Antibody Fv design against a cupin type-2 domain protein

The target is the cupin type-2 domain-containing protein of Desulfobacteraceae bacterium 4484_190.2.

Target sequence: MSGFKVIKKKEARIFFEGKEMCREYVTTDKITFGTSRLFPGEEGAVDPGHSEAHEVFFVVRGKAVMTNENGLFVELEEGDALLVAENVPHKIINISSEITVLSWSCAPKP

Starting Fv, with VH and VL each numbered sequentially: VH: QVQLVQSGAEVKKPGASVKVSCKASGYTFTMAFLSWVRQAPGQGLEWMGVILSDDDTNYAQKLQGRVTMTTDTSTSTAYMELRSLRSDDTAVYYCARFRGMKHDVWGQGTTVTVSS VL: DIQMTQSPSSLSASVGDRVTITCRASEDIKKNLSWYQQKPGKAPKLLIYAADNLETGVPSRFSGSGSGTDFTLTISSLQPEDFATYYCQQNDREFTFGQGTKLEIK

Predicted starting complex, target first:
């Protein structure tokens, strides 16, 4: 094991959270990392949050809203990051006219 | 009106390749995925893979290494190429639009026959 | 790879009967399941998506239920045009189909 491991895009596992297409690159005990795509105006499923992990989102392309549906509501532009604390429910909404792409990471693995 | 129109029937010999086209109309081609699904005579549906773009594909594990899916956005056309054909690849091949957790529009099907 | 197992493989029923077809996933797929109808020589037709959402234009006698690993398609009062093979499909990942359930008139 070389200490560097390249994960090719085609090797990453694809799964869906509602209408959010997710691509999972890394899953270890210490960290997860992947990307998500949403078509214009679409929203992902509600994630109830993670009791033992923080989650970071980064907007690679486009524009999104993150909401907990209880009044917490933030807009995120390309290049913005969002830290989601433990046990905070959240849902992504693509508010742009293009595909929005985010990366996400949990530490540790939830 | 959303339509998917596929290329015509093919007859191939074992070891050859086949490339089936699927031309989309009536929607924004880049704003939905396309799946390829095949059905051997008398058999059930078998999902082959899904594509959004040449760099965003997910292939059925059984077909890894033998299948390539591509798109041409200028003609709104998707392609599925299956290589190293065997007799058990004889099937009707469908393309289907995938968006919103559903395959809501299907092509008419392309019959591929692999015989010696 | 997520395996989808349908029951029964075939079913005979009379017009007016209530028909139930089940689909079991080998892993938790939440509500990422759709149901398709296919008649001989035709492409599949979408009936239900996201486990329990009726597609536009599909008769209300069709309904879906379930989440996790166990899913059900119900036809409340069978009609002559409902002769077909029915497939479930998971779309959590790798979009695998069940093996199909052939519905025949008795």
């Amino acid at each position: 094991m070389s200490g560097f491991k390249v994960i090719k895009k085609k090797e990453a596992r694809i799964f869906f959270e509602g209408k959010e297409m997710c691509r999972e690159y890394v899953t270890t005990d210490k960290i997860t990392f992947g990307t998500s795509r949403l078509f214009p105006g679409e929203e992902g499923a509600v994630d109830p949050g993670h009791s033992e992990a923080h989650e970071v989102f980064f907007v690679v392309r486009g524009k999104a809203v993150m909401t907990n549906e209880n009044g917490l509501f933030v807009e995120l532009e390309e290049g913005d990051a969002l830290l989601v604390a433990e046990n905070v429910p959240h849902k992504i909404i693509n508010i742009s006219s293009e595909i929005t792409v985010l990366s996400w990471s949990c530490a540790p693995k939830p | 009106q959303v339509q998917l129109v596929q290329s015509g029937a093919e007859v191939k010999k074992p070891g050859a390749s086949v490339k089936v086209s699927c031309k989309a109309s009536g929607y924004t081609f880049t704003m939905a995925f396309l799946s390829w699904v095949r059905q051997a005579p008398g058999q059930g549906l078998e999902w082959m893979g899904v594509i959004l773009s040449d760099d965003d594909t997910n292939y059925a594990q059984k077909l890894q290494g033998r299948v390539t899916m591509t798109t041409d956005t200028s003609t709104s056309t998707a392609y599925m190429e299956l290589r190293s054909l065997r007799s058990d690849d004889t099937a009707v091949y469908y393309c289907a639009r995938f968006r919103g957790m559903k395959h809501d529009v299907w092509g008419q099907g392309t019959t591929v026959t692999v015989s010696s | 790879d997520i395996q989808m197992t349908q029951s029964p493989s075939s079913l005979s029923a009379s017009v007016g009967d209530r028909v139930t077809i089940t689909c079991r996933a080998s892993e938790d797929i939440k509500k990422n399941l759709s149901w398709y109808q296919q008649k001989p020589g035709k492409a599949p037709k979408l009936l239900i998506y996201a486990a329990d959402n009726l597609e536009t234009g599909v008769p209300s006698r069709f309904s879906g239920s379930g989440s996790g690993t166990d899913f059900t398609l119900t036809i409340s009062s069978l009609q002559p045009e409902d002769f077909a093979t029915y497939y479930c499909q998971q779309n959590d990942r790798e979009f695998t189909f069940g093996q199909g359930t052939k519905l025949e008139i008795k």

None of these binders has been made or assayed; all structures and binding effects are predictions.

The first mutant is VH F98Y + VL E94L + VL F95Y. Both original phenylalanines rest against target F16, while VL E94 has no consistent partner. Predicted binding is reduced, and the starting design remains the current lead. VL L94 reaches target I14 and VH Y98 stays on target F16, but VL Y95 only grazes that ring and VH F33 leaves it. The added hydroxyls may fit poorly in this aromatic cluster.

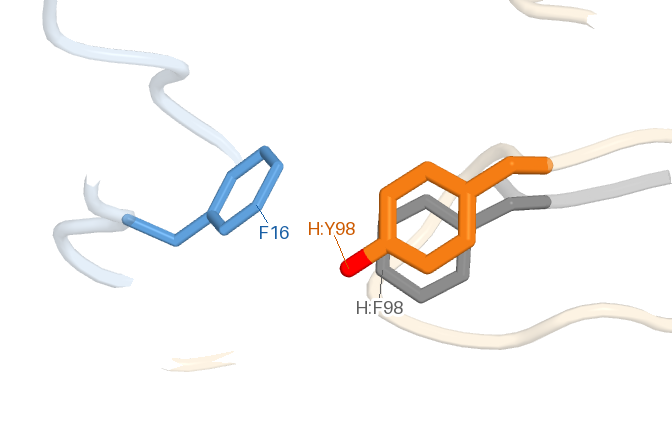
VH F98Y beside target F16, with the old side chain in gray, the new one in orange and the target in blue. Throughout, dashed lines are the polar contacts of just the one model drawn; the text counts only contacts that most of the models share.

VH F33Y alters a ring that lies against target F16, M21 and F39. Predicted binding is improved, and this mutant becomes the current lead. The tyrosine keeps the same partners, while VL R93 gains a backbone hydrogen bond with target F16 and VH D56 loses its salt bridge to target K9. The hydroxyl has no evident partner, so the benefit may be indirect.

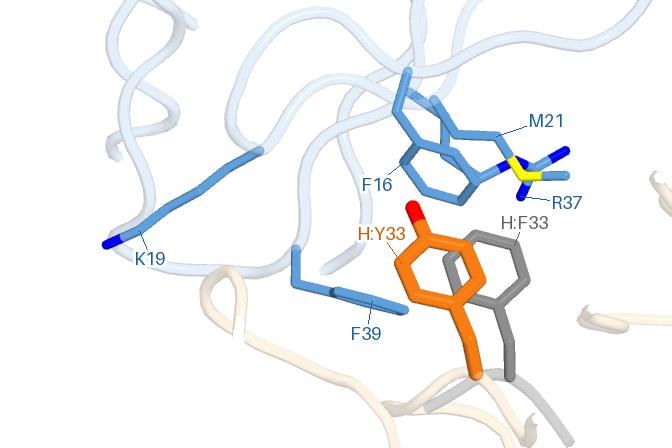
VH F33Y with target F16, K19, M21, R37 and F39.

In VH A32V+D55Q+T57Y, the aspartate being replaced contacts target K9, forms a salt bridge with K10 and has a backbone hydrogen bond to R23. VH A32 brushes target F39, and VH T57 brushes target I14 and M21. The calculation strongly disfavors the mutant. VH Q55 retains the target K9 and R23 contacts and VH Y57 meets target K10, but the K10 salt bridge disappears, as does the bond between VL R93 and target F16. Removing an acid beside these lysines plausibly contributes.

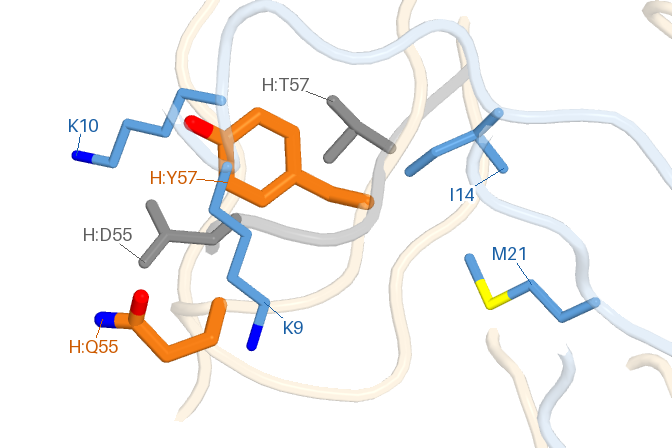
VH D55Q+T57Y with target K9, K10, I14 and M21.

VH D55W changes only that aspartate, the partner of target K9, K10 and R23. Predicted binding is weaker. Tryptophan keeps just the K9 contact. Farther away, VH V50 and VL R93 lose their interactions with target F16, and VH R99 its hydrogen bond to the target P40 backbone. A bulky neutral ring seems a poor replacement for an acid at this basic patch.

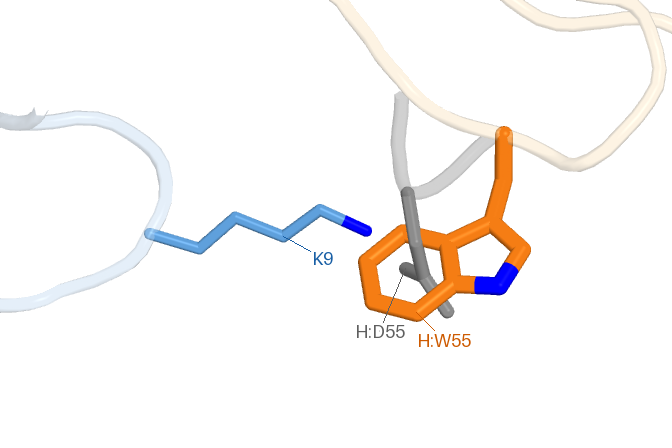
VH D55W near target K9, with the old binder superimposed on the new pose.

Next comes VH Y33F+D54E+R99T + VL F95E. VH Y33 contacts target F16, M21 and F39, VL F95 also meets target F16, and VH D54 has no regular partner. VH R99 lies along target F39, bonds to the P40 backbone and pairs with E42. The predicted effect is strongly negative. No reliable binding pose emerges, so new contacts cannot be described. Losing the arginine and placing a charge by target F16 are both possible causes.

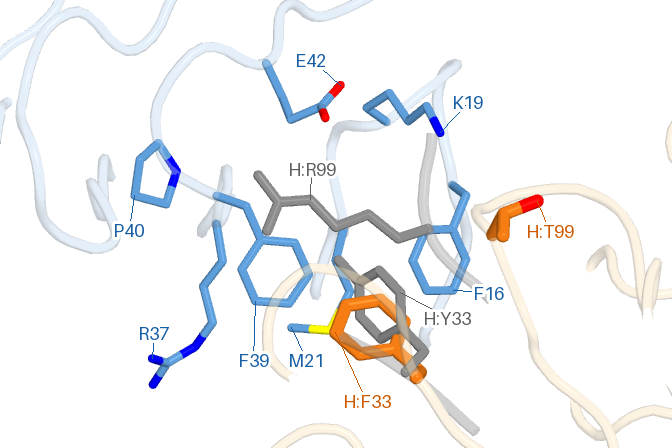
VH Y33F+R99T with target F16, K19, M21, R37, F39, P40 and E42.

VH M31D+M101G + VL R93E replaces one methionine on target F39, P40 and I99 and another on target G18 and K19. VL R93 sits near the like-charged target R13, touches F15, bonds to the F16 backbone and pairs with E17. Predicted binding is much weaker. VL E93 forms a salt bridge with target R13 and still touches F15, but VH D31 only skims target F39 and VH G101 makes no lasting contact. Lost nonpolar packing probably outweighs the new charge pair.

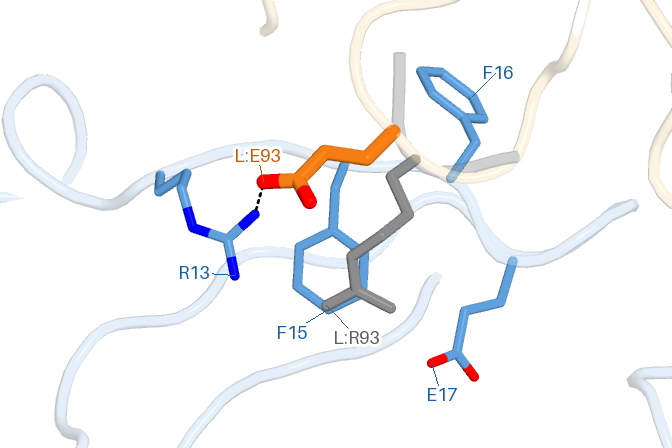
VL R93E with target R13, F15, F16 and E17.

VH L52D+D56T + VL R93G removes the same arginine, a leucine touching target M21, R37 and F39, and an aspartate that touches target M21 and pairs with R23. Predicted binding is essentially unchanged, and the substitutions are not kept. VH D52 forms salt bridges with target R23 and R37, VH T56 hydrogen-bonds to target R23, and VL G93 preserves the backbone bond to target F16. These polar interactions may roughly offset those given up.

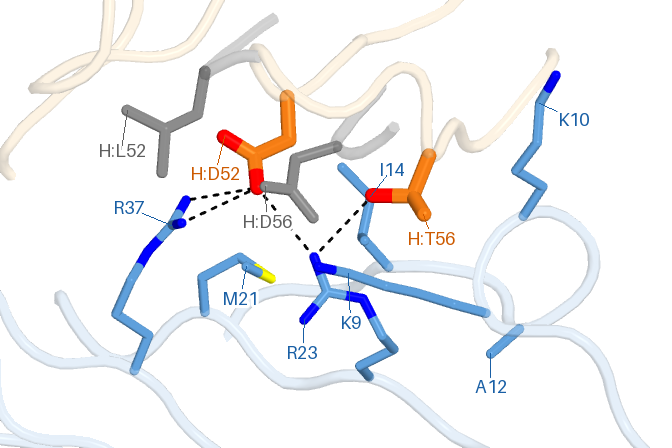
VH L52D+D56T with target K9, K10, A12, I14, M21, R23 and R37.

VH T30A+Y33W+F98N changes a threonine at the fringe of target F39 and I99, the tyrosine on target F16, M21 and F39, and a phenylalanine on target F16. The calculation disfavors it by a wide margin. VH W33 and VH N98 keep their predecessors' partners, yet the pose shifts, separating VH V50 from target F16 and VH D56 from target M21. Enlarging one ring while deleting another probably distorts the fit.

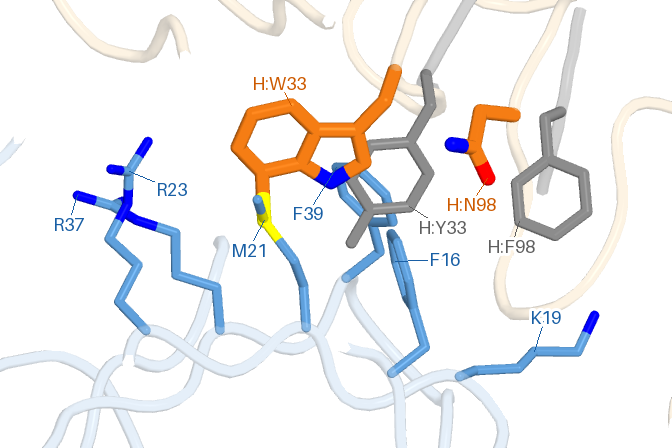
VH Y33W+F98N with target F16, K19, M21, R23, R37 and F39.

The following mutant is VH N58L+G100L + VL F95L. VH N58 contacts target I14 and hydrogen-bonds to its backbone, VH G100 lightly touches target K19 and E42, and VL F95 rests on target F16. Predicted binding is greatly reduced. VH L58 still meets target I14, but its side chain cannot hydrogen-bond, and VH L100 presses against target K19 and E42. VL L95 hardly reaches target F16, and VL R93 loses its backbone bond there. A looser hold on that residue is one likely cost.

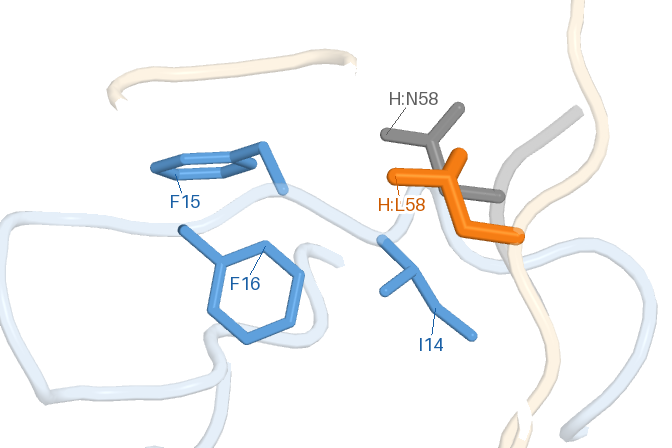
VH N58L with target I14, F15 and F16.

VH M31L + VL D92Y+R93E replaces the methionine on target F39, P40 and I99, an aspartate in marginal contact with target F16, and the arginine beside target R13 and F15 to E17. The calculation favors this mutant, which becomes the current lead. VH L31 preserves the nonpolar contacts, and VL E93 pairs with target R13. VL Y92 covers target F15 and F16, and both its backbone and VL N32 hydrogen-bond to the target F16 backbone. Added packing and better charge matching probably help, though no substitution is isolated. Because VL R93E also appears in a strongly disfavored mutant, its companions seem to matter.

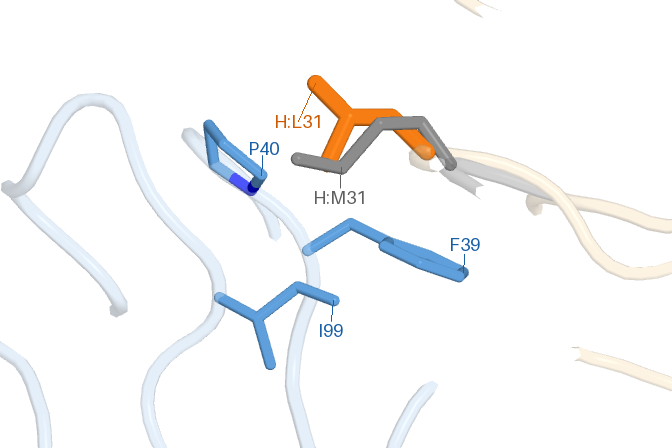
VH M31L with target F39, P40 and I99.

On this background comes VH T57S+N58Q + VL K30R+E94K. VH T57 grazes target I14 and R23, VH N58 contacts target I14, VL K30 pairs with target E17, and VL E94 has no stable partner. Predicted binding is stronger, and all four substitutions enter the current lead. VH Q58 and VL R30 keep the existing contacts, while VH S57 and VL K94 make none that persist. VH Y33 now reaches target R37, and VH L52 gains contact with target I14 and a backbone hydrogen bond to R37, although VH D56 loses its salt bridge to that arginine. The gain may come from this rearrangement of neighbors.

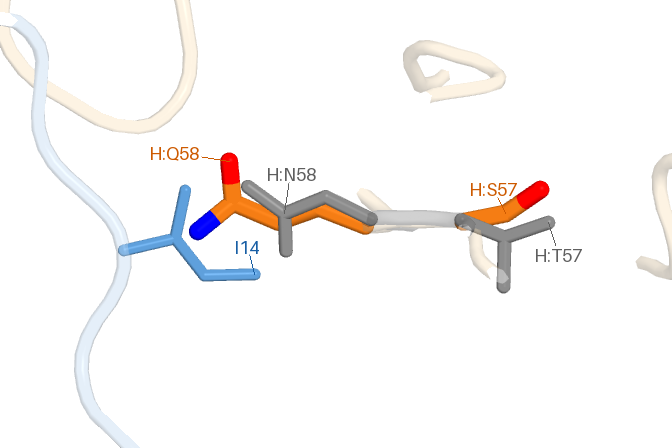
VH T57S+N58Q with target I14.

VH L31M+A32S + VL Y92F involves the leucine on target F39, P40 and I99, the alanine at the edge of target F39, and the tyrosine on target F15 and F16. The predicted effect is about neutral, so the current lead stays. Each new residue reproduces the old contacts, suggesting that VH position 31 accepts either nonpolar chain and that the VL Y92 hydroxyl is dispensable.

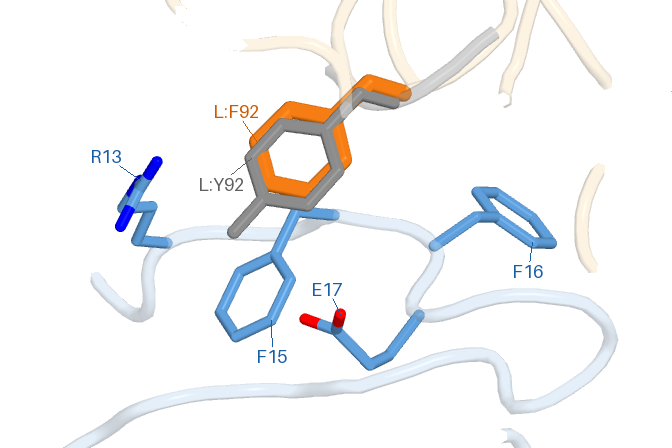
VL Y92F with target R13, F15, F16 and E17.

VH A32F enlarges the alanine that brushes target F39. Predicted binding is effectively unchanged, and the substitution is not retained. VH Q58 gains a hydrogen bond to the target I14 backbone, but the new ring still only brushes target F39, so its bulk appears to add little interface.

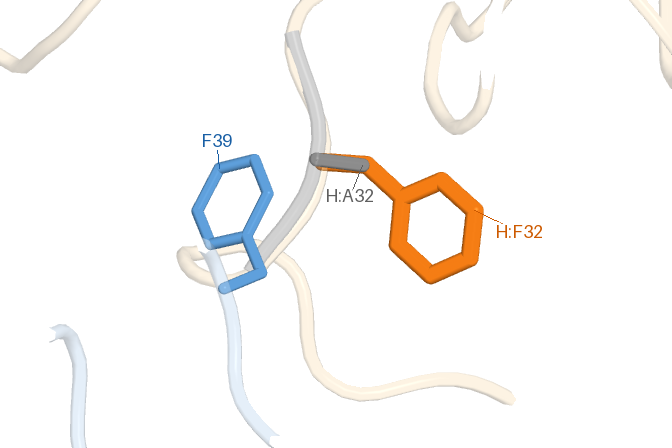
VH A32F with target F39.

VH A32S+Y33M + VL F95N changes that alanine, the tyrosine now touching target F16, M21, R37 and F39, and the VL ring on target F16. The predicted effect is negative. VH M33 misses target R37, VL N95 has no dependable contact, and VH L31 comes away from target F39. Since VH A32S is tolerated in an earlier combination, losing the rings is the likelier cause.

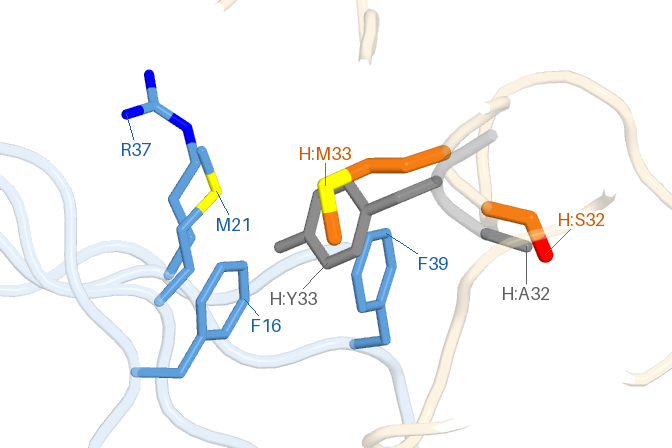
VH A32S+Y33M with target F16, M21, R37 and F39.

VH L31K+D55E + VL E93S+F95M replaces the leucine on target F39, P40 and I99, an aspartate that by now has no regular partner, the glutamate paired with target R13, and the ring on target F16. Predicted binding is reduced. VH K31 keeps target P40 and bonds to the target S97 backbone, but gives up F39 and I99. VL S93 trades the salt bridge for a bond to the target I14 backbone, while VL M95 still contacts target F16. The new hydrogen bonds apparently do not repay the lost packing and charge pairing.

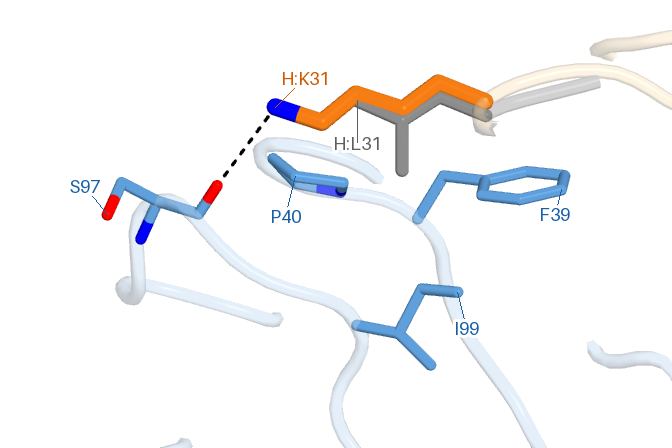
VH L31K with target F39, P40, S97 and I99.

The best design overall is therefore the current lead, carrying VH M31L+F33Y+T57S+N58Q + VL K30R+D92Y+R93E+E94K. Its predicted binding is far stronger than that of the starting Fv, and its interface is modelled with confidence.

Final Fv: VH: QVQLVQSGAEVKKPGASVKVSCKASGYTFTLAYLSWVRQAPGQGLEWMGVILSDDDSQYAQKLQGRVTMTTDTSTSTAYMELRSLRSDDTAVYYCARFRGMKHDVWGQGTTVTVSS VL: DIQMTQSPSSLSASVGDRVTITCRASEDIRKNLSWYQQKPGKAPKLLIYAADNLETGVPSRFSGSGSGTDFTLTISSLQPEDFATYYCQQNYEKFTFGQGTKLEIK

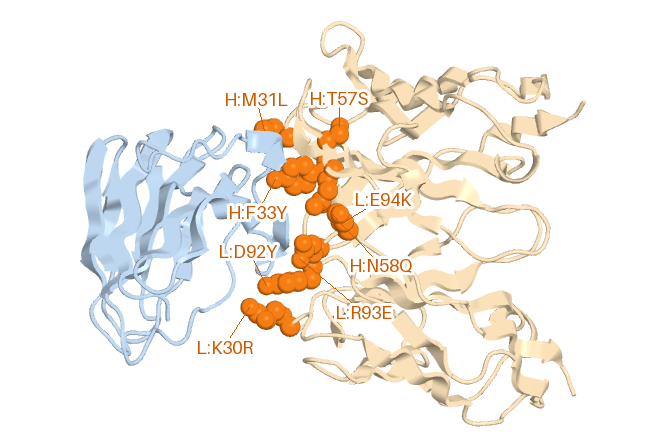
The final complex, with the target in pale blue, the binder in pale orange and side chains that differ from the start as orange spheres.

The predictions favor surrounding target F16 with aromatic rings: tyrosine at VH 33, phenylalanine at VH 98 and VL 95, and either at VL 92, supported by hydrogen bonds to the target F16 backbone. They also favor leucine or methionine at VH 31 against target F39, P40 and I99, with VH L52 and VH Q58 on target I14 and VH M101 on target G18. Around this core, the preferred design matches charges, pairing VL E93 with target R13, VL R30 with target E17, VH D56 with target R23 and VH R99 with target E42.

Extra bulk at VH 32 brings no predicted gain, and tryptophan at VH 55 is disfavored. The predictions also argue against a charge at VH 31, tryptophan or methionine at VH 33, and replacing VH F98 or VL F95, although that evidence comes entirely from mutants with several substitutions.